# Substitutions in an antibody Fv modelled against holo-[acyl-carrier-protein] synthase

The target is holo-[acyl-carrier-protein] synthase from Betaproteobacteria incertae sedis.

Target sequence (residues unprefixed): MIYGIGTDIVTISRIDKPLQRFGERFTARFLSAVERQSPPAQALQAAWVAKRFAAKEAFLKALGMGLAGPVRLVDLTICHDTAGRPYFEYTPSVAALLAERSIKTIHLSISDEQTLACAFVVMEC

Starting Fv (heavy chain H: and light chain L:, each numbered sequentially): VH: QVQLVQSGAEVKKPGSSVKVSCKASGYTSKNYFIHWVRQAPGQGLEWIGYINTRDGSAEYNQKFKDKATITADESTNTAYMELSSLRSEDTAVYYCARIEGYNVYWGQGTLVTVSS VL: DIQMTQSPSTLSASVGDRVTITCSASSSDDKMHWYQQKPGKAPKLLIYTFFFLASGVPARFSGSGSGTEFTLTISSLQPDDFATYYCHQAYMGANTFGQGTKVEVK

This is the structural model for those sequences.
Amino acid sequence: MIYGIGTDIVTISRIDKPLQRFGERFTARFLSAVERQSPPAQALQAAWVAKRFAAKEAFLKALGMGLAGPVRLVDLTICHDTAGRPYFEYTPSVAALLAERSIKTIHLSISDEQTLACAFVVMEC
Amino acid sequence: QVQLVQSGAEVKKPGSSVKVSCKASGYTSKNYFIHWVRQAPGQGLEWIGYINTRDGSAEYNQKFKDKATITADESTNTAYMELSSLRSEDTAVYYCARIEGYNVYWGQGTLVTVSS
Amino acid sequence: DIQMTQSPSTLSASVGDRVTITCSASSSDDKMHWYQQKPGKAPKLLIYTFFFLASGVPARFSGSGSGTEFTLTISSLQPDDFATYYCHQAYMGANTFGQGTKVEVK
């Protein structure tokens, strides 16, 4: 059974400008500690960051939550399996919240083009 | 587009109660939260609480835990907030808001006036 | 329990001025937002998550933050920008607004 779905589209230039101006002060607001330790080369950072922001916003939308809910963006980590497929890891507090809602499986798909990043999340209960 | 339409203004005596409605129309998903916020005349915004409209679970600002009761009827896409034991300091405009990702949809506000 | 302190309470400015409003929180959080409100109207989201403009918000608005302090800046004030501004923090199910900053004509 599907608990919820969420999609988000991010214009990469919306990430690039504050990334250039604020650097780590910007990314620390929504990237997990794990994500911040191994960033890609500077020329690739805007798209890499945009994909993670889109994925996290799609996650919140799938939960029916938003900017006023209890889930922090830094509580979420975008990981990749051996086939390169993206998936979420998250803090114990988020895991407990998902369990309360009987959410068992979370799917993530990420795509990007030169100017856009897109993420799609499906939560099964 | 999602629209939130609230019930009309109310004039109440101290000690009575009031129930404000907030009806969502347009495209709505089942998994959303309705927040309630009040604003006394000339004052700032004050968060009261929210409800998950799917399961009816609600969370409250501690200040309002014994004052407000938030409920929802999923079949009509309507959330309700009941205020009990009204006092003059409860005179305010009461807003409902639906928050969906980074989009915020506000109701038009409901003026509740409590006068002796 | 999060405490939010917003400054200044009132700000007198002229069209074309650069306006900066500051909000301080008792703890750091990634859910820091700004709203605009005009008399008789519901609040309008301007900035979410410190930095991002909401849909339809003019580019003269910008947000930033460092530690427990975050700011809203209007680079060149327009007649439509005379309003009251609120910061908002949400964390662990709690939601707190600053007390507001009224930006009024000089």

All structures and binding outcomes here are computed predictions, and none has been measured.

## H:F33Y + H:N103D + L:F50V + L:F52M

This mutant comes out ahead of its parent, the starting Fv, in the prediction. In CDR-H1, H:Tyr33 keeps the phenylalanine's contact with Gly64 and Met65 while adding hydrogen bonds to Arg101 and the Gly64 backbone. In CDR-H3, H:Asp103 forms a salt bridge with Lys61, where asparagine had no lasting contact.

In CDR-L2, L:Val50 still rests against Arg29, and L:Met52 keeps Ile15, Phe26 and Phe53 but loses Phe30. Neighbouring L:Phe51 gains Arg25. The new polar contacts may explain the gain, although no substitution is tested alone. The mutant becomes the parent.

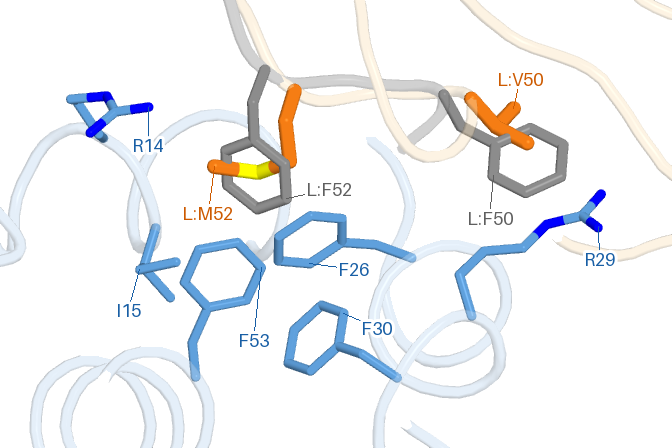
L:F52M and L:F50V near Ile15, Phe26, Arg29 and Phe53, with old side chains in gray, new ones in orange and target residues in blue. Only one of the repeated predictions is pictured each time, with dashes for its possible hydrogen bonds; the text goes by what most predictions agree on, which may be fewer bonds.

## H:I99N + H:E100L

The pair falls far behind in the prediction, and no reliable binding pose emerges. In the parent's CDR-H3, H:Ile99 lies against the target loop at Gly66 and Leu67, while H:Glu100 only grazes Lys61 and Met65. A polar asparagine plausibly suits Leu67 poorly, but this mutant cannot separate the two effects.

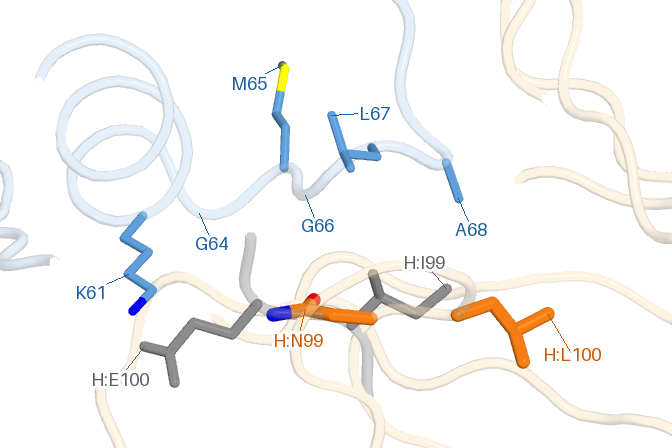
H:I99N and H:E100L with Lys61 and the Gly64–Ala68 loop.

## L:D29S + L:V50P

The prediction puts this mutant about level with the parent, which is retained. L:Asp29 in CDR-L1 only brushes Arg29, and serine gives up that marginal contact. L:Pro50 meets Arg29 as valine did, suggesting that either compact nonpolar side chain can serve here.

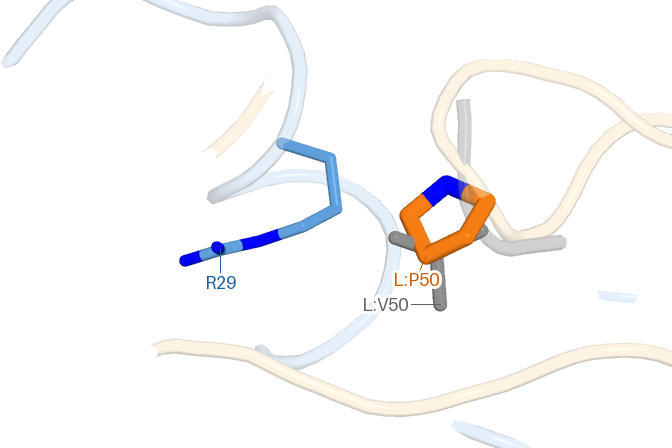
L:V50P beside Arg29.

## H:N31S + L:G93A

These substitutions come out behind in the prediction. H:Ser31 in CDR-H1 keeps asparagine's contact with Tyr3 and adds a hydrogen bond to it. In CDR-L3, however, L:Ala93 loses glycine's faint contact with Ala68 and Pro70, and both L:His88 and L:Asn95 stop nestling against Ala68. The loop may depend on glycine's backbone freedom to close around that residue.

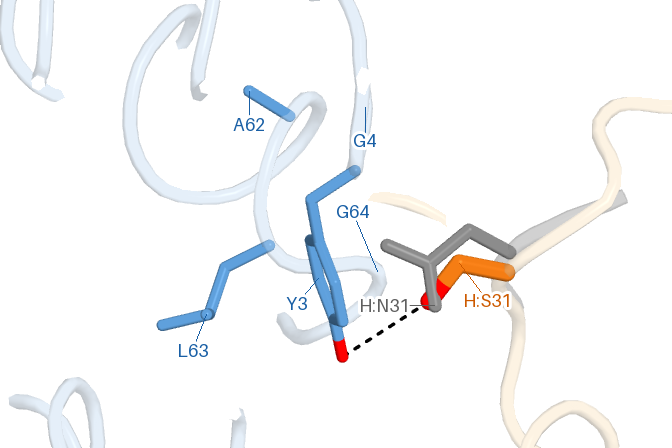
H:N31S near Tyr3, Gly4 and Leu63.

## H:E100L + L:K31N

Here the mutant comes out ahead in the prediction and becomes the parent. H:Leu100 settles against Lys61 and Gly64, replacing glutamate's glancing contacts. Lysine has a long hydrocarbon stem, which offers leucine a nonpolar surface.

L:Asn31 surrenders the lysine's Leu67 contact and its hydrogen bonds to the backbone of Gly66, Gly69 and Val71, and merely skims Arg29. The backbone of L:Asp30 meanwhile gains a hydrogen bond to Arg29. Either substitution could drive the gain, but the tolerance of H:Leu100 points to H:I99N as the likelier cause of the earlier setback.

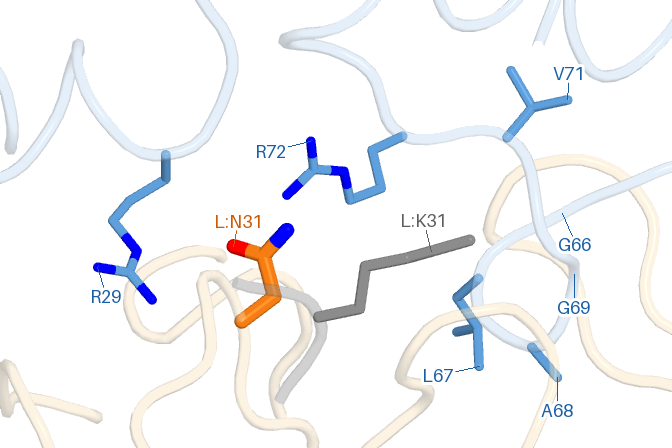
L:K31N with Arg29, Gly66, Gly69 and Val71.

## L:D30L + L:N95Q

The mutant lands behind the parent in the prediction. L:Leu30 keeps the backbone hydrogen bond to Arg29 but cannot reproduce aspartate's salt bridge with Arg72. In CDR-L3, the longer L:Gln95 loses asparagine's close fit and hydrogen bond to the Ala68 backbone, and H:His35 also loses Ala68. The cost could lie at either site.

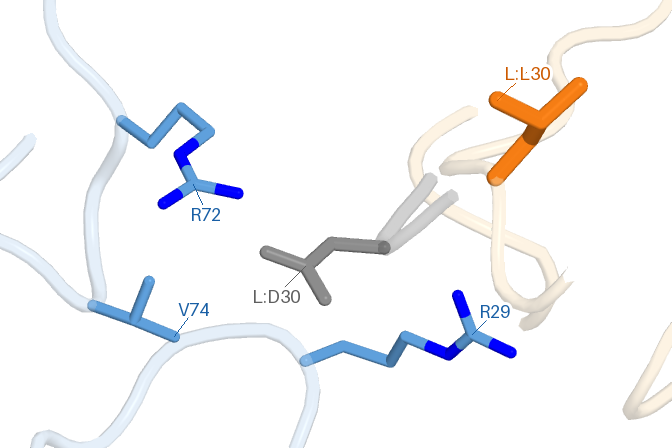
L:D30L near Arg29, Arg72 and Val74.

## H:Y33L + H:N52D + L:D30G

This combination comes out ahead in the prediction and is carried forward as the parent. H:Leu33 keeps Met65 and the backbone hydrogen bond with Gly64, but lacks the tyrosine hydroxyl that reached Arg101. That arginine now forms a salt bridge with H:Asp52 in CDR-H2, where asparagine made only slight contact.

L:Gly30 retains the backbone bond to Arg29, L:Ser28 gains another, and L:Tyr91 comes to rest against Arg72. The Arg72 salt bridge is thus dispensable in this setting, which shifts suspicion for the preceding result toward L:N95Q.

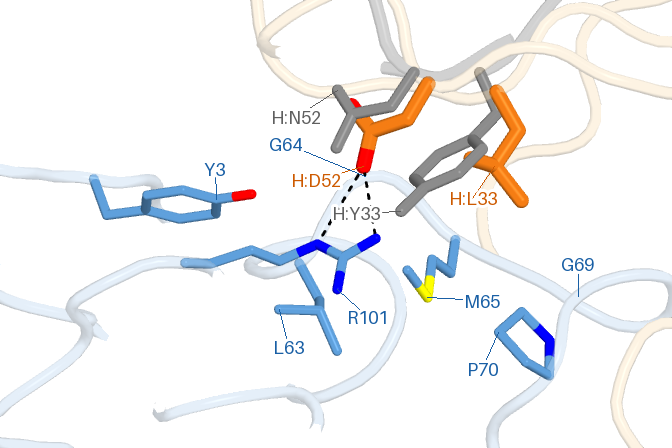
H:Y33L and H:N52D near Gly64, Met65 and Arg101.

## H:Y32M + L:G30V + L:F51Y

The predicted outcome is essentially a tie, so the parent stays. H:Met32 is as peripheral to Gly64 as tyrosine was, and L:Val30 preserves the backbone bond to Arg29. L:Tyr51 covers the same helical patch as phenylalanine, formed by Phe22, Arg25, Phe26 and Arg29, consistent with the ring being what matters.

L:Gly93 gains a backbone hydrogen bond with Gly69, while the bonds from L:His33 to Leu67 and from L:Ser64 to Arg25 disappear.

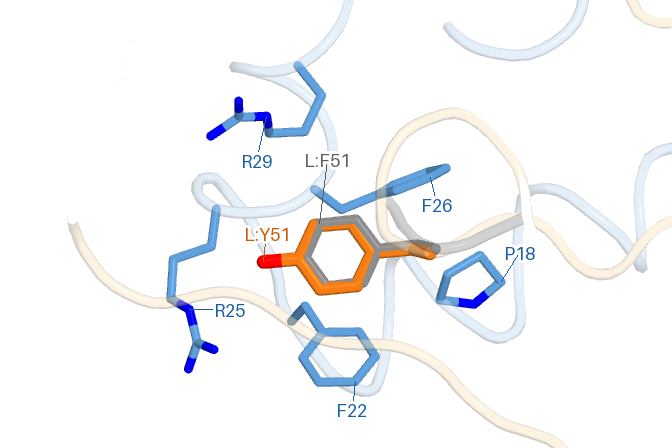
L:F51Y among Phe22, Arg25, Phe26 and Arg29.

## L:Y91D + L:N95W

Neither ahead nor behind by any clear margin in the prediction, this mutant leaves the parent in place. L:Asp91 loses tyrosine's contact with Arg72 and forms no salt bridge, despite the complementary charge. L:Trp95 preserves both the close contact and the backbone hydrogen bond at Ala68, presumably through its indole NH, so bulk alone is no obstacle here.

L:Tyr48 gains Leu67, whereas H:His35 loses Ala68 and L:His33 loses its hydrogen bond to Leu67.

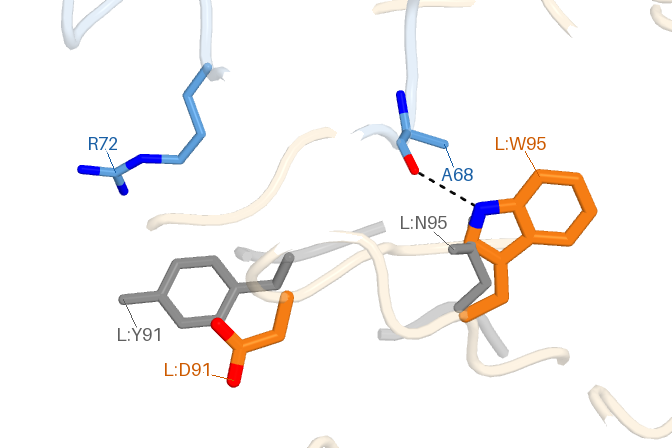
L:N95W and L:Y91D with Ala68 and Arg72.

## H:L100D + L:F51M + L:N95M

The prediction places this mutant far behind. H:Asp100 trades leucine's snug fit for weak contacts with Glu57, Lys61 and Met65. L:Met51 no longer reaches Arg29, and L:Met95, lacking a side-chain donor, loses the hydrogen bond to Ala68.

The backbone bonds from L:Ser28 to Arg29 and from L:Gly65 to Arg25 also go, as does the L:Tyr91 contact with Arg72. A salt bridge from H:Asp103 to Lys61 and a backbone bond from H:Tyr102 to Glu57 evidently do not compensate.

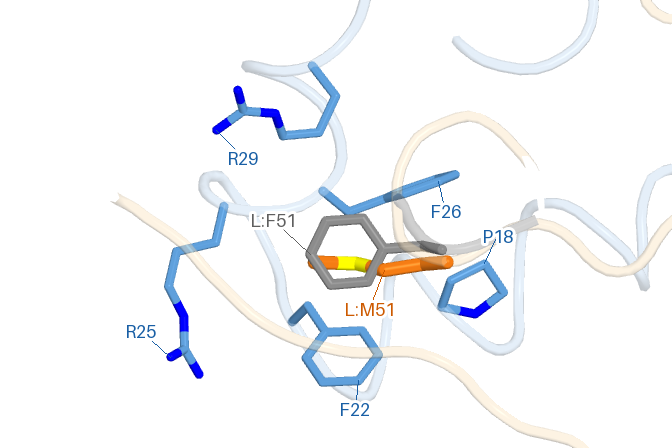
L:F51M with Phe22, Arg25, Phe26 and Arg29.

## H:I99V + H:Y102I + L:G30P + L:G93V

Together these come out behind in the prediction. H:Val99 keeps Gly66 and Leu67 and adds Ala68. H:Ile102 loses tyrosine's hydrogen bond to Asp8 and its fit against Asp8 and Glu57, instead touching Leu67 and bonding to Glu57 through its backbone. Removing a hydroxyl from this acidic patch is a plausible cost.

L:Pro30 keeps its backbone bond to Arg29, and L:Val93 remains marginal. L:Asp29 gains a salt bridge with Arg29, but L:Ser28, L:Gly65 and L:Tyr91 lose their contacts, and H:Arg54 approaches the like-charged Arg101.

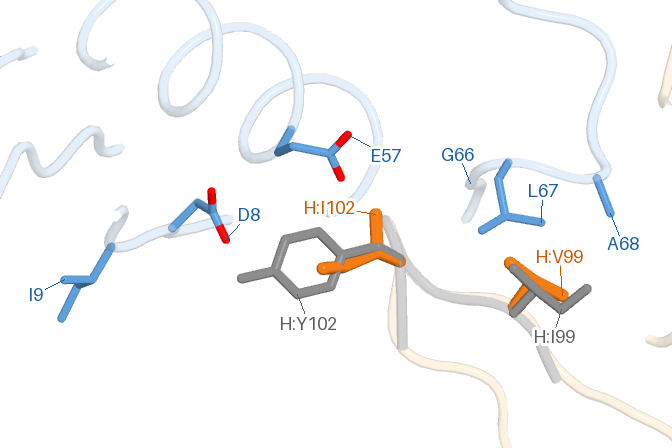
H:I99V and H:Y102I near Asp8, Glu57, Gly66 and Leu67.

## H:Y50N + L:F51L

This pair trails far behind the parent in the prediction. H:Asn50 in CDR-H2 forfeits only tyrosine's light contact with Ala68 and Pro70. L:Leu51 keeps Phe22 and Phe26 but loses Arg25 and Arg29, and the hydrogen bonds from L:Ser28, L:Gly65 and L:His33 vanish, despite some gains in CDR-H3. An aromatic face can lie against arginines as well as phenylalanines, which may be why leucine is a poor replacement.

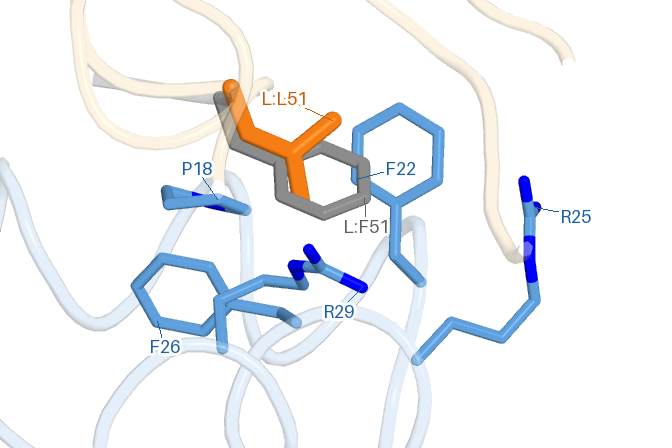
L:F51L with Phe22, Arg25, Phe26 and Arg29.

## L:M52T + L:A90P + L:Y91R

The mutant comes out far behind, and the prediction cannot place it on the target with confidence. In the parent, L:Met52 lies among Ile15, Phe26 and Phe53, L:Ala90 meets Ala68, and L:Tyr91 leans on Arg72. Threonine may underfill the hydrophobic site, proline may distort CDR-L3, and arginine may repel Arg72. Without a pose, these possibilities remain unresolved.

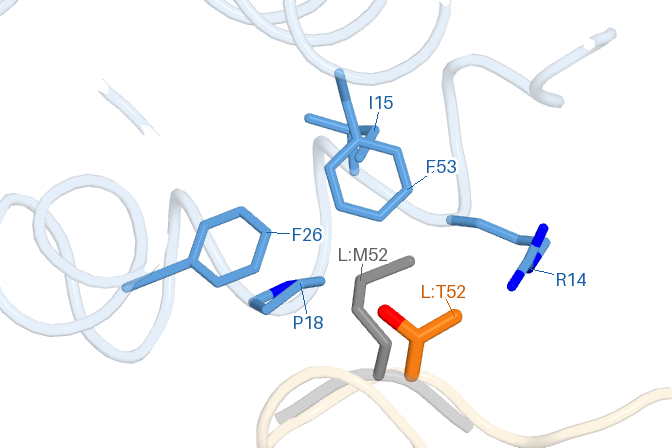
L:M52T overlaid on the parent's pose, near Ile15, Phe26 and Phe53.

## L:F51M + L:L53Q + L:G93N

In the prediction, these substitutions leave the mutant far behind. L:Met51 again loses Arg29. L:Gln53 in CDR-L2 lacks the backbone hydrogen bond to Arg14 made by leucine, L:Asn93 only brushes Pro70, and L:Tyr91 parts from Arg72. The result fits a preference for a ring at L:51, though the other substitutions may contribute.

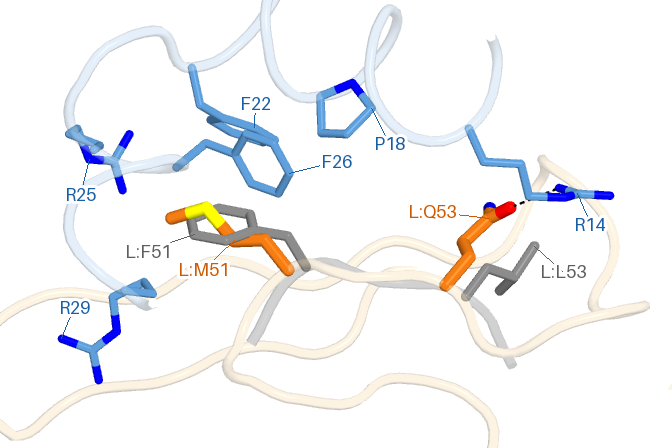
L:F51M and L:L53Q near Arg14, Phe22, Phe26 and Arg29.

## H:L33G + H:L100I + H:Y102I + L:F51T

This mutant finishes far behind in the prediction, with no dependable pose. It removes the H:Leu33 side chain from Met65, reshapes H:Leu100 beside Lys61 and Gly64, and strips the rings that H:Tyr102 presents to Asp8 and L:Phe51 to the Phe22–Arg29 patch. Weakening both chains' contacts at once probably explains the result, but no single substitution can be blamed.

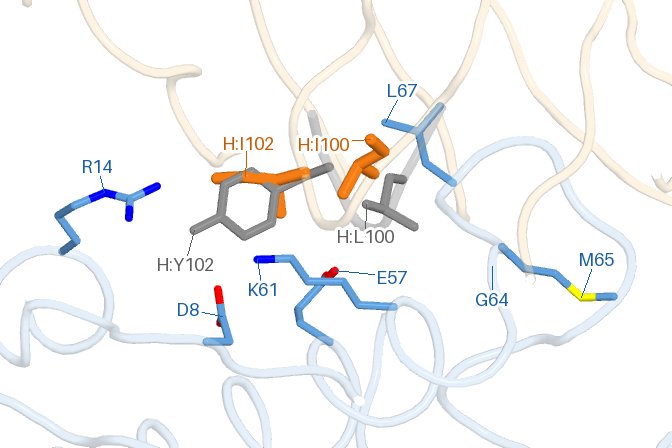
H:Y102I and H:L100I overlaid on the parent's pose, near Asp8, Glu57, Lys61 and Gly64.

## H:G101L + L:H33T + L:V50T

The trio comes out behind in the prediction. H:Leu101 reaches Glu57, Leu60, Lys61, Gly66 and Leu67, but loses glycine's backbone hydrogen bonds with Met65 and Leu67. H:Ile99 shifts from Gly66 and Leu67 to Ala68, and H:Asn31 loses its bond to the Tyr3 backbone.

L:Thr33 abandons histidine's hold on Leu67, and L:Thr50 only grazes Arg29. The added side-chain contacts seem a poor exchange for close backbone pairing with the target loop.

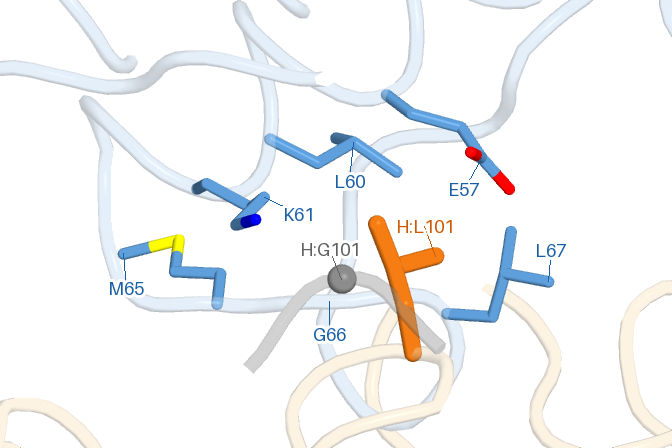
H:G101L among Glu57, Leu60, Lys61, Met65 and Leu67.

## H:N31R + L:H33W

The prediction leaves this mutant far behind the parent. H:Arg31 loses asparagine's close contact and hydrogen bond with Tyr3, only skimming Tyr3, Leu63 and Gly64. L:Trp33 touches Leu67 and Ala68 but lacks histidine's bond to the Leu67 backbone.

Other mutants lost that bond and stayed level, so crowding may matter more. Consistent with this, H:Ile99 again shifts to Ala68, and H:Leu100 loses Lys61.

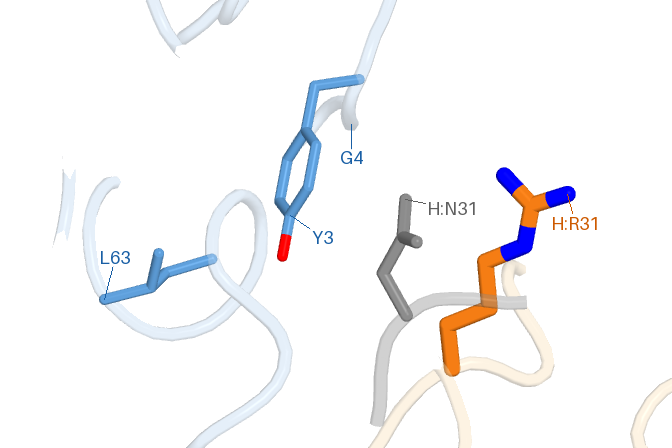
H:N31R near Tyr3, Gly4 and Leu63.

## The final design

The best design is the parent established by H:Y33L + H:N52D + L:D30G. Relative to the start, it carries H:F33L + H:N52D + H:E100L + H:N103D + L:D30G + L:K31N + L:F50V + L:F52M. It comes out far ahead of the starting Fv in the prediction, with a confidently modelled interface. In this model L:Asn31 hydrogen-bonds to Arg29, while the H:Asp103 salt bridge is not a steady contact.

Final sequence: VH: QVQLVQSGAEVKKPGSSVKVSCKASGYTSKNYLIHWVRQAPGQGLEWIGYIDTRDGSAEYNQKFKDKATITADESTNTAYMELSSLRSEDTAVYYCARILGYDVYWGQGTLVTVSS VL: DIQMTQSPSTLSASVGDRVTITCSASSSDGNMHWYQQKPGKAPKLLIYTVFMLASGVPARFSGSGSGTEFTLTISSLQPDDFATYYCHQAYMGANTFGQGTKVEVK

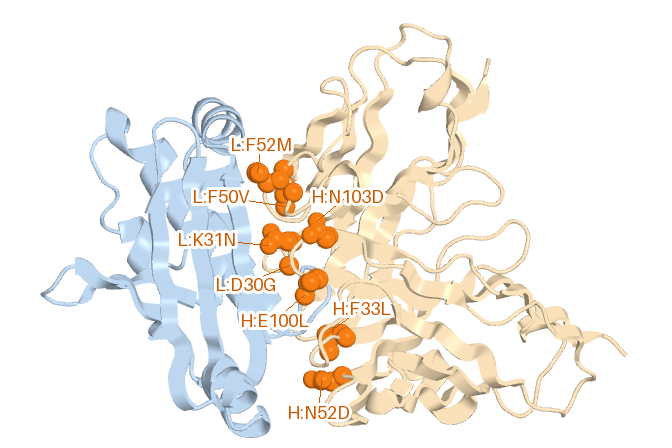
The whole final complex, with the target in pale blue, the binder in pale orange and side chains that differ from the start as orange spheres.

## What the predictions favor

On the target's helical patch, the predictions favor an aromatic ring at L:51, spanning Phe22, Arg25, Phe26 and Arg29. Phenylalanine and tyrosine both serve, whereas every mutant with a nonaromatic replacement falls far behind. Beside it, they favor a sizeable hydrophobe such as L:Met52 and a compact nonpolar residue at L:50.

Along the Gly64–Ala68 loop, they favor hydrophobic H:Leu33, H:Ile99 and H:Leu100, with H:Gly101 allowing backbone pairing. L:His33 suits Leu67, and L:95 needs a donor that reaches the Ala68 backbone, as asparagine and tryptophan do. Around this core, the favored partners are H:Tyr102 for Asp8, H:Asp52 for Arg101 and H:Asn31 for Tyr3. L:30 bonds through its backbone and accepts glycine or valine.

The changes to avoid are loss of the L:51 ring, a polar residue at H:99, acids at H:100, added bulk at H:31, H:101 or L:33, and replacement of L:Gly93. Because every mutant combines substitutions, each of these preferences is an inference from the predicted pattern.